# Swapping side chains on a minibinder for a bacterial Hsp90 activator homologue

The surface this binder covers has two parts: an open stretch of β-sheet, where tyrosine, valine and threonine lie among charged residues, and a neighbouring hydrophobic patch built from loops and helix. It belongs to a bacterial Activator of Hsp90 ATPase homologue 1/2-like C-terminal domain-containing protein.

Target sequence: MTDTTFVYVIYMATTPEKLWEALTSSDFTEKYFFGSKIESDWHEGSTITYSRNGQVSDYGTIQKCEPYRLLSFTWTYVADQASRERPSLVTFELKPMDSTTVKLTLKHENLVPADLVDQEDTFEGLNNGWPAILSNLKSLLETGRTLPPISL

Starting 66-residue minibinder: SKKYAVTLFYRRNKNGKIKFFKVFKFTEKQKESGIKQAKEEAAKIEADGKYSVRLTLASPSKRRRR

Folding the sequences together gives this model.
Amino acid sequence: MTDTTFVYVIYMATTPEKLWEALTSSDFTEKYFFGSKIESDWHEGSTITYSRNGQVSDYGTIQKCEPYRLLSFTWTYVADQASRERPSLVTFELKPMDSTTVKLTLKHENLVPADLVDQEDTFEGLNNGWPAILSNLKSLLETGRTLPPISL
Amino acid sequence: SKKYAVTLFYRRNKNGKIKFFKVFKFTEKQKESGIKQAKEEAAKIEADGKYSVRLTLASPSKRRRR
């Protein structure tokens, strides 16, 4: 099975510093990331976790951490880990386009076909979940509020 | 093949950040012994007094989430 990669690019009216805070602060992730709180010591080799309702849902290890520019970490969905041979890899790259706009590139690598769900109107699958999460992030940074809940 | 996993998450205190994790993977035949092994490891680490440990069991799944 060949590796699959999901890429999503989004532009946000923000600064690299504010976007970095939003990517790395549990107070922010809880608002835009399906209620999940992020935790890490934020250096190479440290553990990173996403938790919801007091339970770790996803975990990994920091691979690269260059504040305001690049964040990369392995990713394991706890419920799926028994059947998975190796973790996937998430990379966020922040590129200031000018003083008011940052381009955020998300790459999610080392995927298998089952990680993507070819169905309309669902948050299942990385290809449906990530755009919803990042749209909420953009709304939060630009307006101070996430999008209204989307019923699916 | 291995169908079950237990992940141990270690933190220095009950409300602290998770510092480490260990994963035990096992077959259906090994389910009871694998869970017992993971619980024994968790108890051993907690008895040492350096970490608090939480366990999460993953079972076979027919459907993936994001």

None of these binders has been made or tested; all structures and outcomes are computed. Each design is built from and compared with the best so far, called the reference. Swapped residues always belong to the binder, and their partners to the target.

## Phe9 to Leu

Problem: Phe9, on the binder's first strand, lies against target Val56 and Tyr59. What happens with leucine?

Solution: The swap is expected to hurt. Leucine cannot be placed reliably, so its contacts are unknown, but this flat surface may prefer a phenyl ring.

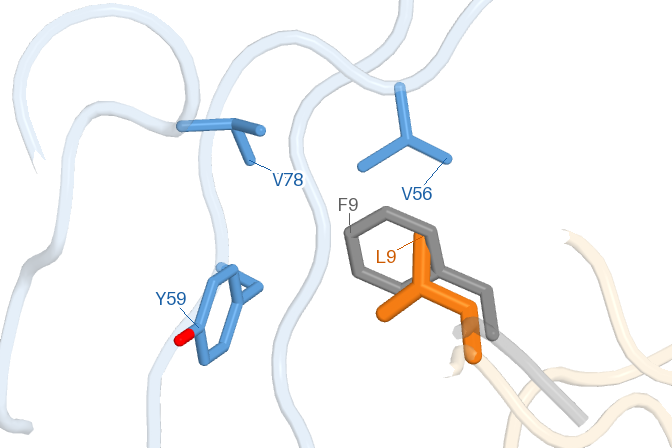
Phe9 to Leu near target Val56, Tyr59 and Val78, with the old side chain gray, the new orange and target residues blue. Here and below, any dashes link polar atoms that lie close in one sampled model; the discussion ignores those that don't recur across predictions.

## Arg65 to Ala

Problem: Arg65, in the binder's tail, rests on target Tyr77. What does trimming it to alanine do?

Solution: Little change is predicted, so the reference stays. Alanine only grazes Tyr77 and Glu124, while binder Arg66 gains a backbone hydrogen bond to Leu126 that may compensate.

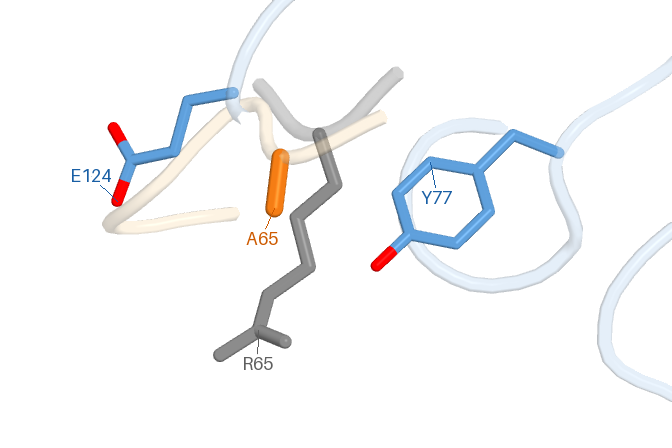
Arg65 to Ala beside target Tyr77 and Glu124.

## Arg66 to Phe

Problem: The binder's last residue, Arg66, meets target Phe34, Leu126 and Gly129. How does phenylalanine compare?

Solution: It is expected to help, and this design becomes the reference. The ring keeps those partners and adds Phe33 and Ile133, a greasy setting that probably suits it better than a charged group. Binder Arg64 and Arg65 also gain salt bridges to Asp58 and Glu124, respectively.

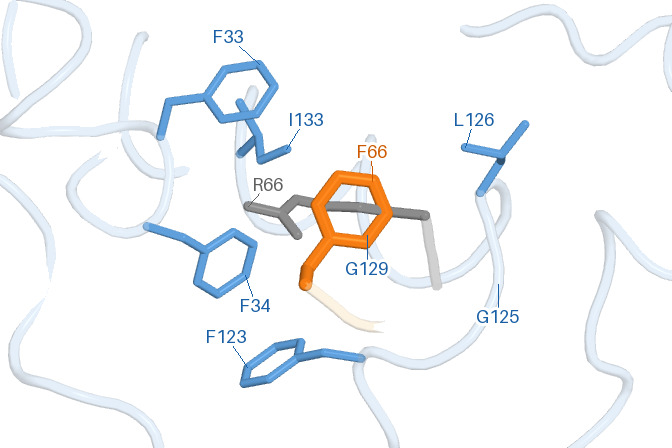
Arg66 to Phe among target Phe33, Phe34, Leu126, Gly129 and Ile133, with the old binder overlaid on the new pose.

## Tyr4 to Asp, Ala5 to Ile, Phe9 to Trp

Problem: Along the first strand, Tyr4 brushes target Ala82, Ala5 meets Gln81 and Ala82, and Phe9 covers Val56 and Tyr59. What if all three change?

Solution: Together they are expected to hurt badly, and none of the new residues has a dependable modelled position. Extra bulk may crowd the interface, but no single swap can be blamed.

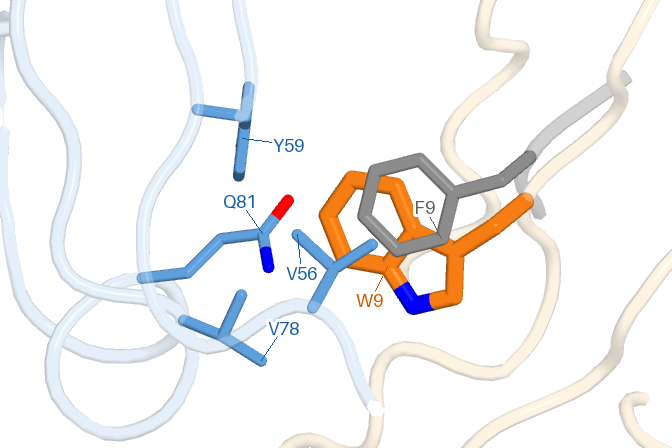
Phe9 to Trp near target Val56, Tyr59, Val78 and Gln81.

## Thr56 to Gln

Problem: Thr56, on the third strand, sits against target Val78. What does the longer glutamine do?

Solution: This swap is expected to help and is carried forward. Glutamine lies along target Gln55 and Val56, hydrogen bonding to the latter's backbone. The tail rearranges too: binder Arg65 leaves Glu124 and takes over the Asp58 salt bridge from Arg64. These contacts alone do not establish why the design improves.

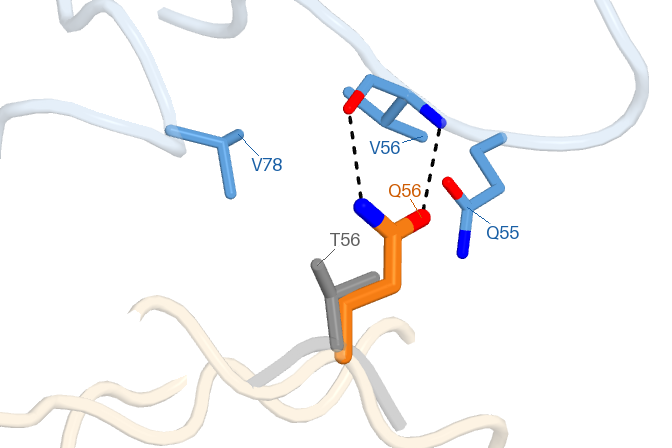
Thr56 to Gln with target Gln55, Val56 and Val78.

## Thr7 to Val, Gln37 to Ala, Arg54 to Gln

Problem: First-strand Thr7 touches target Tyr59 and hydrogen bonds to Gln81. Helical Gln37 has no lasting contact, and third-strand Arg54 bonds to the Gly54 backbone. How does swapping all three fare?

Solution: The prediction hardly moves, and the swaps are dropped. Val7 contacts Tyr59 and Gln81 without the hydrogen bond, Gln54 keeps its bond, and Ala37 stays uninvolved. Salt bridges gained and lost elsewhere may cancel.

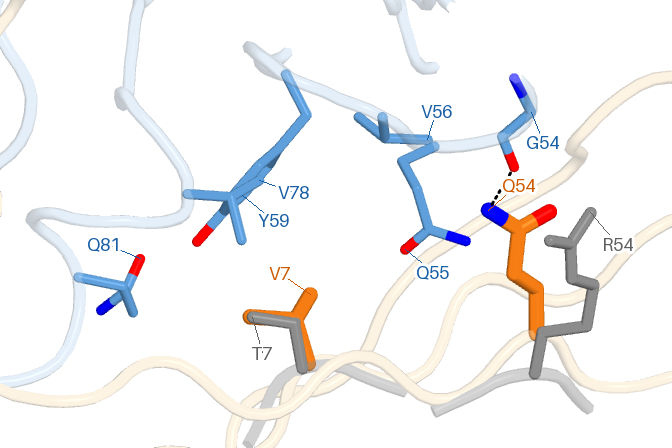
Thr7 to Val and Arg54 to Gln near target Gly54, Tyr59 and Gln81.

## Phe20 to Gly, Arg54 to Gln, Pro60 to Ser

Problem: Second-strand Phe20 skims target Thr47, Arg54 bonds to the Gly54 backbone, and Pro60, in the tail, has no regular partner. What does this combination do?

Solution: The trio is expected to help and enters the reference. Gly20 and Gln54 keep the old contacts, while Ser60 grazes Ala79 and Ala82. Among other shifts, binder Lys3 reaches Ala82, and binder Val23 and Lys25 settle on Gln81. A more flexible backbone may seat better, though no swap earns individual credit.

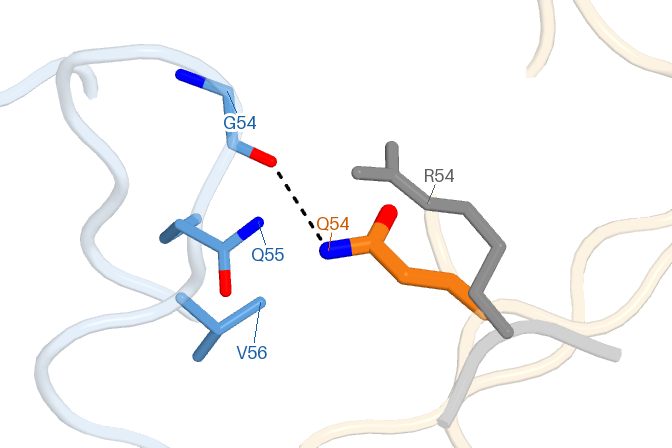
Arg54 to Gln beside target Gly54, Gln55 and Val56.

## Lys3 to Glu, Phe9 to Trp, Phe21 to His

Problem: First-strand Lys3 touches target Ala82, Phe9 covers Val56 and Tyr59, and second-strand Phe21 spans Thr47 and Tyr59. What follows from a reversed charge and two different rings?

Solution: This design is expected to hurt binding severely. Glu3 keeps Ala82 and Trp9 adds Thr49, but His21 loses Thr47, binder Thr7 leaves Tyr59, and binder Gln56 stops packing against target Val56. The new rings may disturb the fit, though their effects cannot be separated from the charge change.

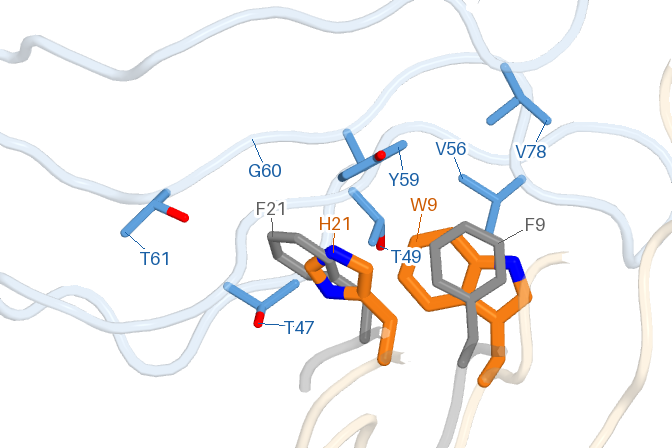
Phe9 to Trp and Phe21 to His over target Thr47, Thr49, Val56 and Tyr59.

## Phe21 to Leu

Problem: Phe21 lies across target Thr47 and Tyr59. What if it alone changes, to leucine?

Solution: No real difference is expected, and phenylalanine stays. Leucine holds Tyr59 but loses Thr47, and binder Thr7 slips off Tyr59. A hydrophobic side chain without a ring seems sufficient.

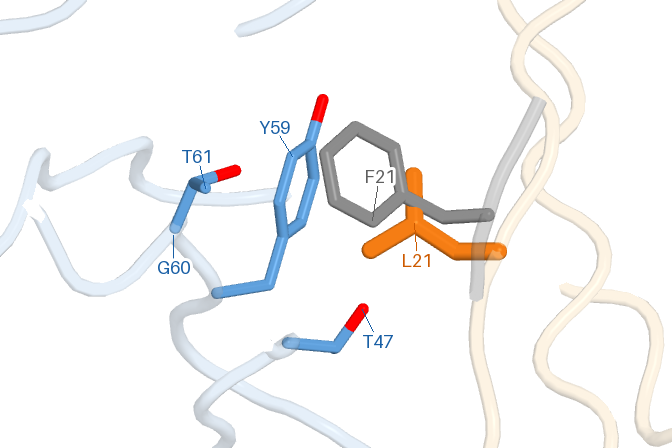
Phe21 to Leu near target Thr47 and Tyr59.

## Ile18 to Phe

Problem: Ile18, in a binder loop, leans on target Thr47 and Thr49. How does a ring fare there?

Solution: It comes out level with the reference and is not kept. Phenylalanine additionally reaches Glu39 and Val56, so covering more surface here apparently adds little.

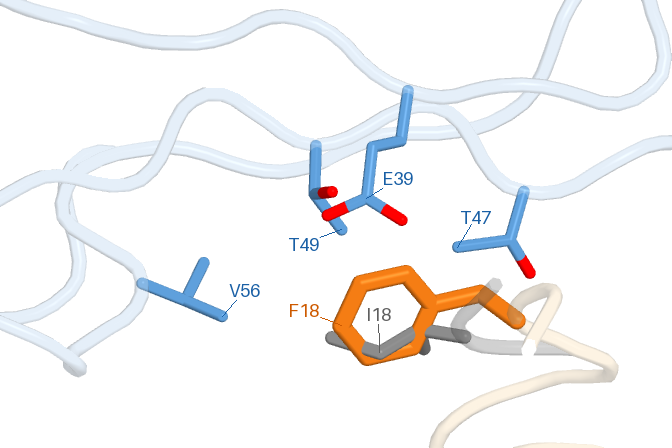
Ile18 to Phe with target Glu39, Thr47, Thr49 and Val56.

## Ile18 to Leu, Ala58 to Glu, Phe66 to Trp

Problem: Ile18 meets target Thr47 and Thr49, third-strand Ala58 touches Ala79, and Phe66 occupies the hydrophobic patch, its backbone bonded to Arg52. What do these swaps do together?

Solution: The expected effect is neutral, leaving the reference unchanged. Leu18 adds Glu39 and Glu58 adds Val78. Trp66 reaches Trp75 and Phe123, trading the Arg52 bond for bonds to the Phe123 and Gly125 backbones. The patch seems to accommodate a larger ring, although opposing effects could be hidden.

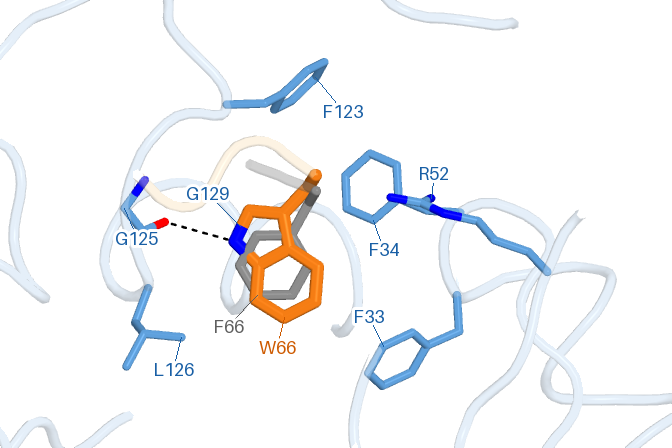
Phe66 to Trp among target Phe33, Phe34, Arg52, Phe123 and Leu126.

## Lys62 to Ala

Problem: Lys62, in the tail, lightly touches target Tyr77, Ala79 and Asp80. What happens without its charge and length?

Solution: Predicted binding holds steady, and lysine is retained. Alanine still brushes Tyr77 and Asp80, suggesting the long side chain contributes little.

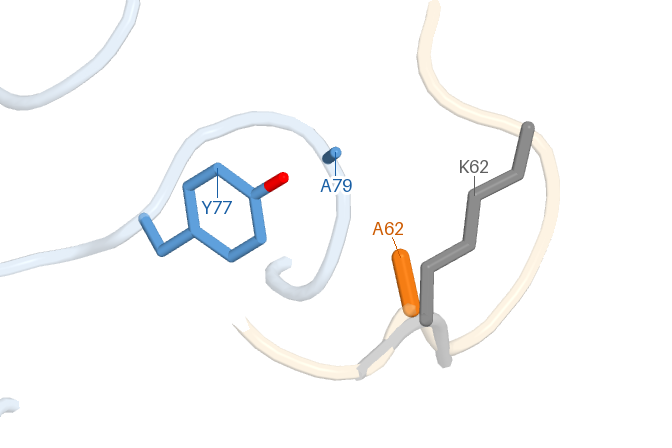
Lys62 to Ala near target Tyr77 and Ala79.

## Arg64 to Lys

Problem: In the reference, tail residue Arg64 pairs with target Asp58, rests on Tyr77 and Leu126, and shares a backbone hydrogen bond with Gly125. How does lysine compare?

Solution: It is expected neither to help nor to hurt, so arginine stays. Every contact survives, probably because lysine also offers a positive charge on a long hydrocarbon stem.

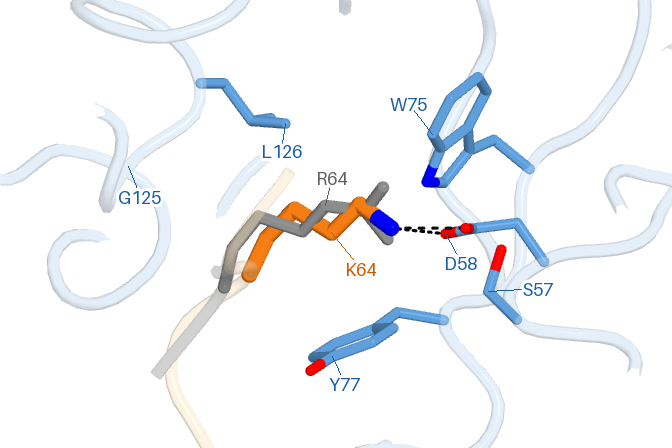
Arg64 to Lys with target Asp58, Tyr77, Gly125 and Leu126.

## Ser61 to His

Problem: Ser61, also in the tail, hydrogen bonds to target Asp80. What does histidine do here?

Solution: The design roughly ties with the reference, which stands. Histidine finds no lasting partner, so the serine bond looks dispensable, perhaps because water can replace it.

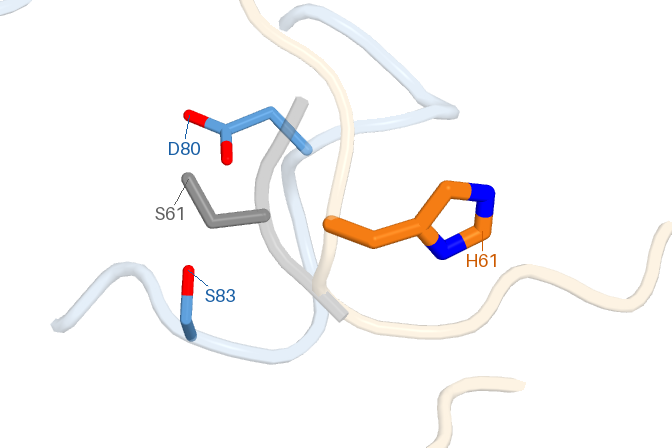
Ser61 to His near target Asp80 and Ser83.

## Gln56 to Val

Problem: Binder Gln56 lies along target Gln55 and Val56 and bonds to the backbone there. What happens with a short, branched valine?

Solution: Binding is expected to be similar, and glutamine remains. The valine contacts target Val78 instead, which binder Phe9 now also reaches. Nonpolar packing and valine's preference for strands may offset the lost hydrogen bond.

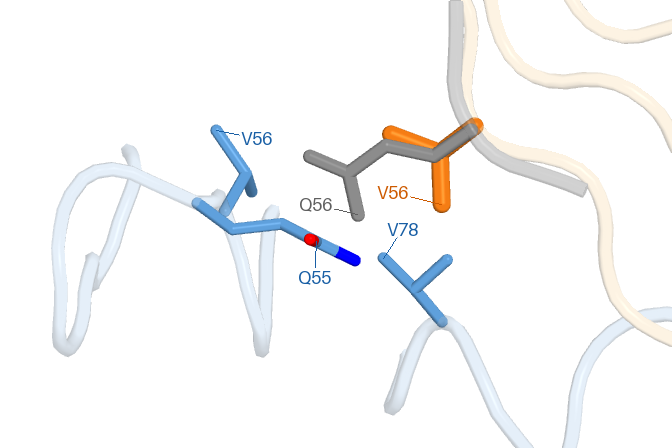
Gln56 to Val beside target Gln55, Val56 and Val78.

## Gln56 to Pro

Problem: What if the same glutamine, resting on target Gln55 and Val56, becomes proline?

Solution: Proline is expected to hurt greatly. It makes no stable target contact, and binder Val23 and Lys25 lose their packing on Gln81. With a constrained backbone and no amide hydrogen, proline probably distorts the third strand.

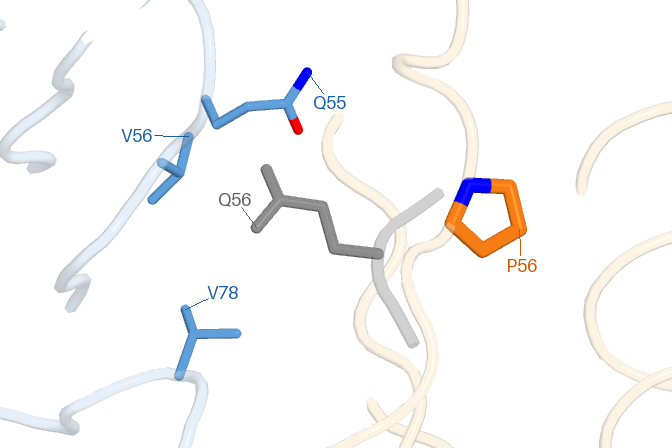
Gln56 to Pro beside target Gln55, Val56 and Val78.

## Phe9 to Ile

Problem: Phe9 still covers target Val56 and Tyr59. How does isoleucine, a common strand residue, fare?

Solution: The swap is expected to hurt by a wide margin. Isoleucine keeps Val56 but loses Tyr59. Taken with the leucine result, this suggests that smaller aliphatic side chains lack the ring's reach.

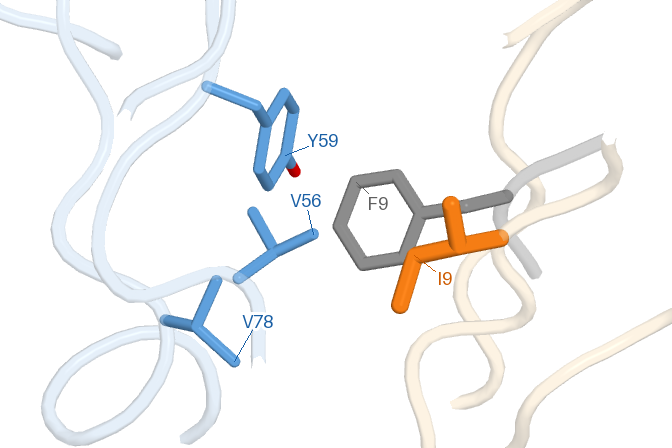
Phe9 to Ile near target Val56, Tyr59 and Val78.

## Lys19 to Met

Problem: Lys19, on the second strand, forms a salt bridge with target Asp41. What does uncharged methionine do?

Solution: The prediction is essentially unchanged, and lysine stays. Methionine only skims Asp41 and Thr47. The bridge may matter little because binder Lys17 also pairs with Asp41.

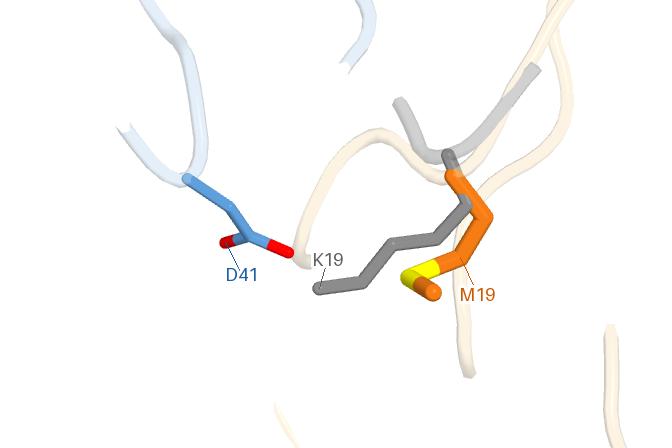
Lys19 to Met beside target Asp41.

## What this target wants from a binder

The best design carries Phe20 to Gly, Arg54 to Gln, Thr56 to Gln, Pro60 to Ser and Arg66 to Phe. Together they are expected to help greatly relative to the start, and the interface is modelled with confidence.

Final sequence: SKKYAVTLFYRRNKNGKIKGFKVFKFTEKQKESGIKQAKEEAAKIEADGKYSVQLQLASSSKRRRF

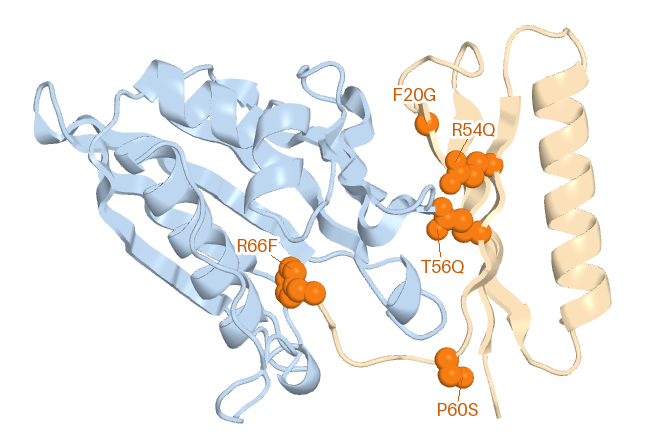
The final complex, with the target pale blue, the binder pale orange and side chains that differ from the start as orange spheres.

The predictions favor two aromatic anchors on the binder: Phe9 across target Val56 and Tyr59, and a ring at position 66 against the patch around target Phe33, Phe34 and Ile133. In support, binder position 21 accepts phenylalanine or leucine, position 56 glutamine or valine, and position 64 arginine or lysine facing target Asp58. Binder Gly20, Gln54 and Ser60 are favored as a set.

Binder positions 18, 19, 61, 62 and 65 tolerate the swaps tried, with no predicted gain. The models argue against leucine or isoleucine at position 9, proline at 56 and a return to arginine at 66. Tryptophan at 9 also deserves caution: both designs containing it fare far worse, though each carries other swaps.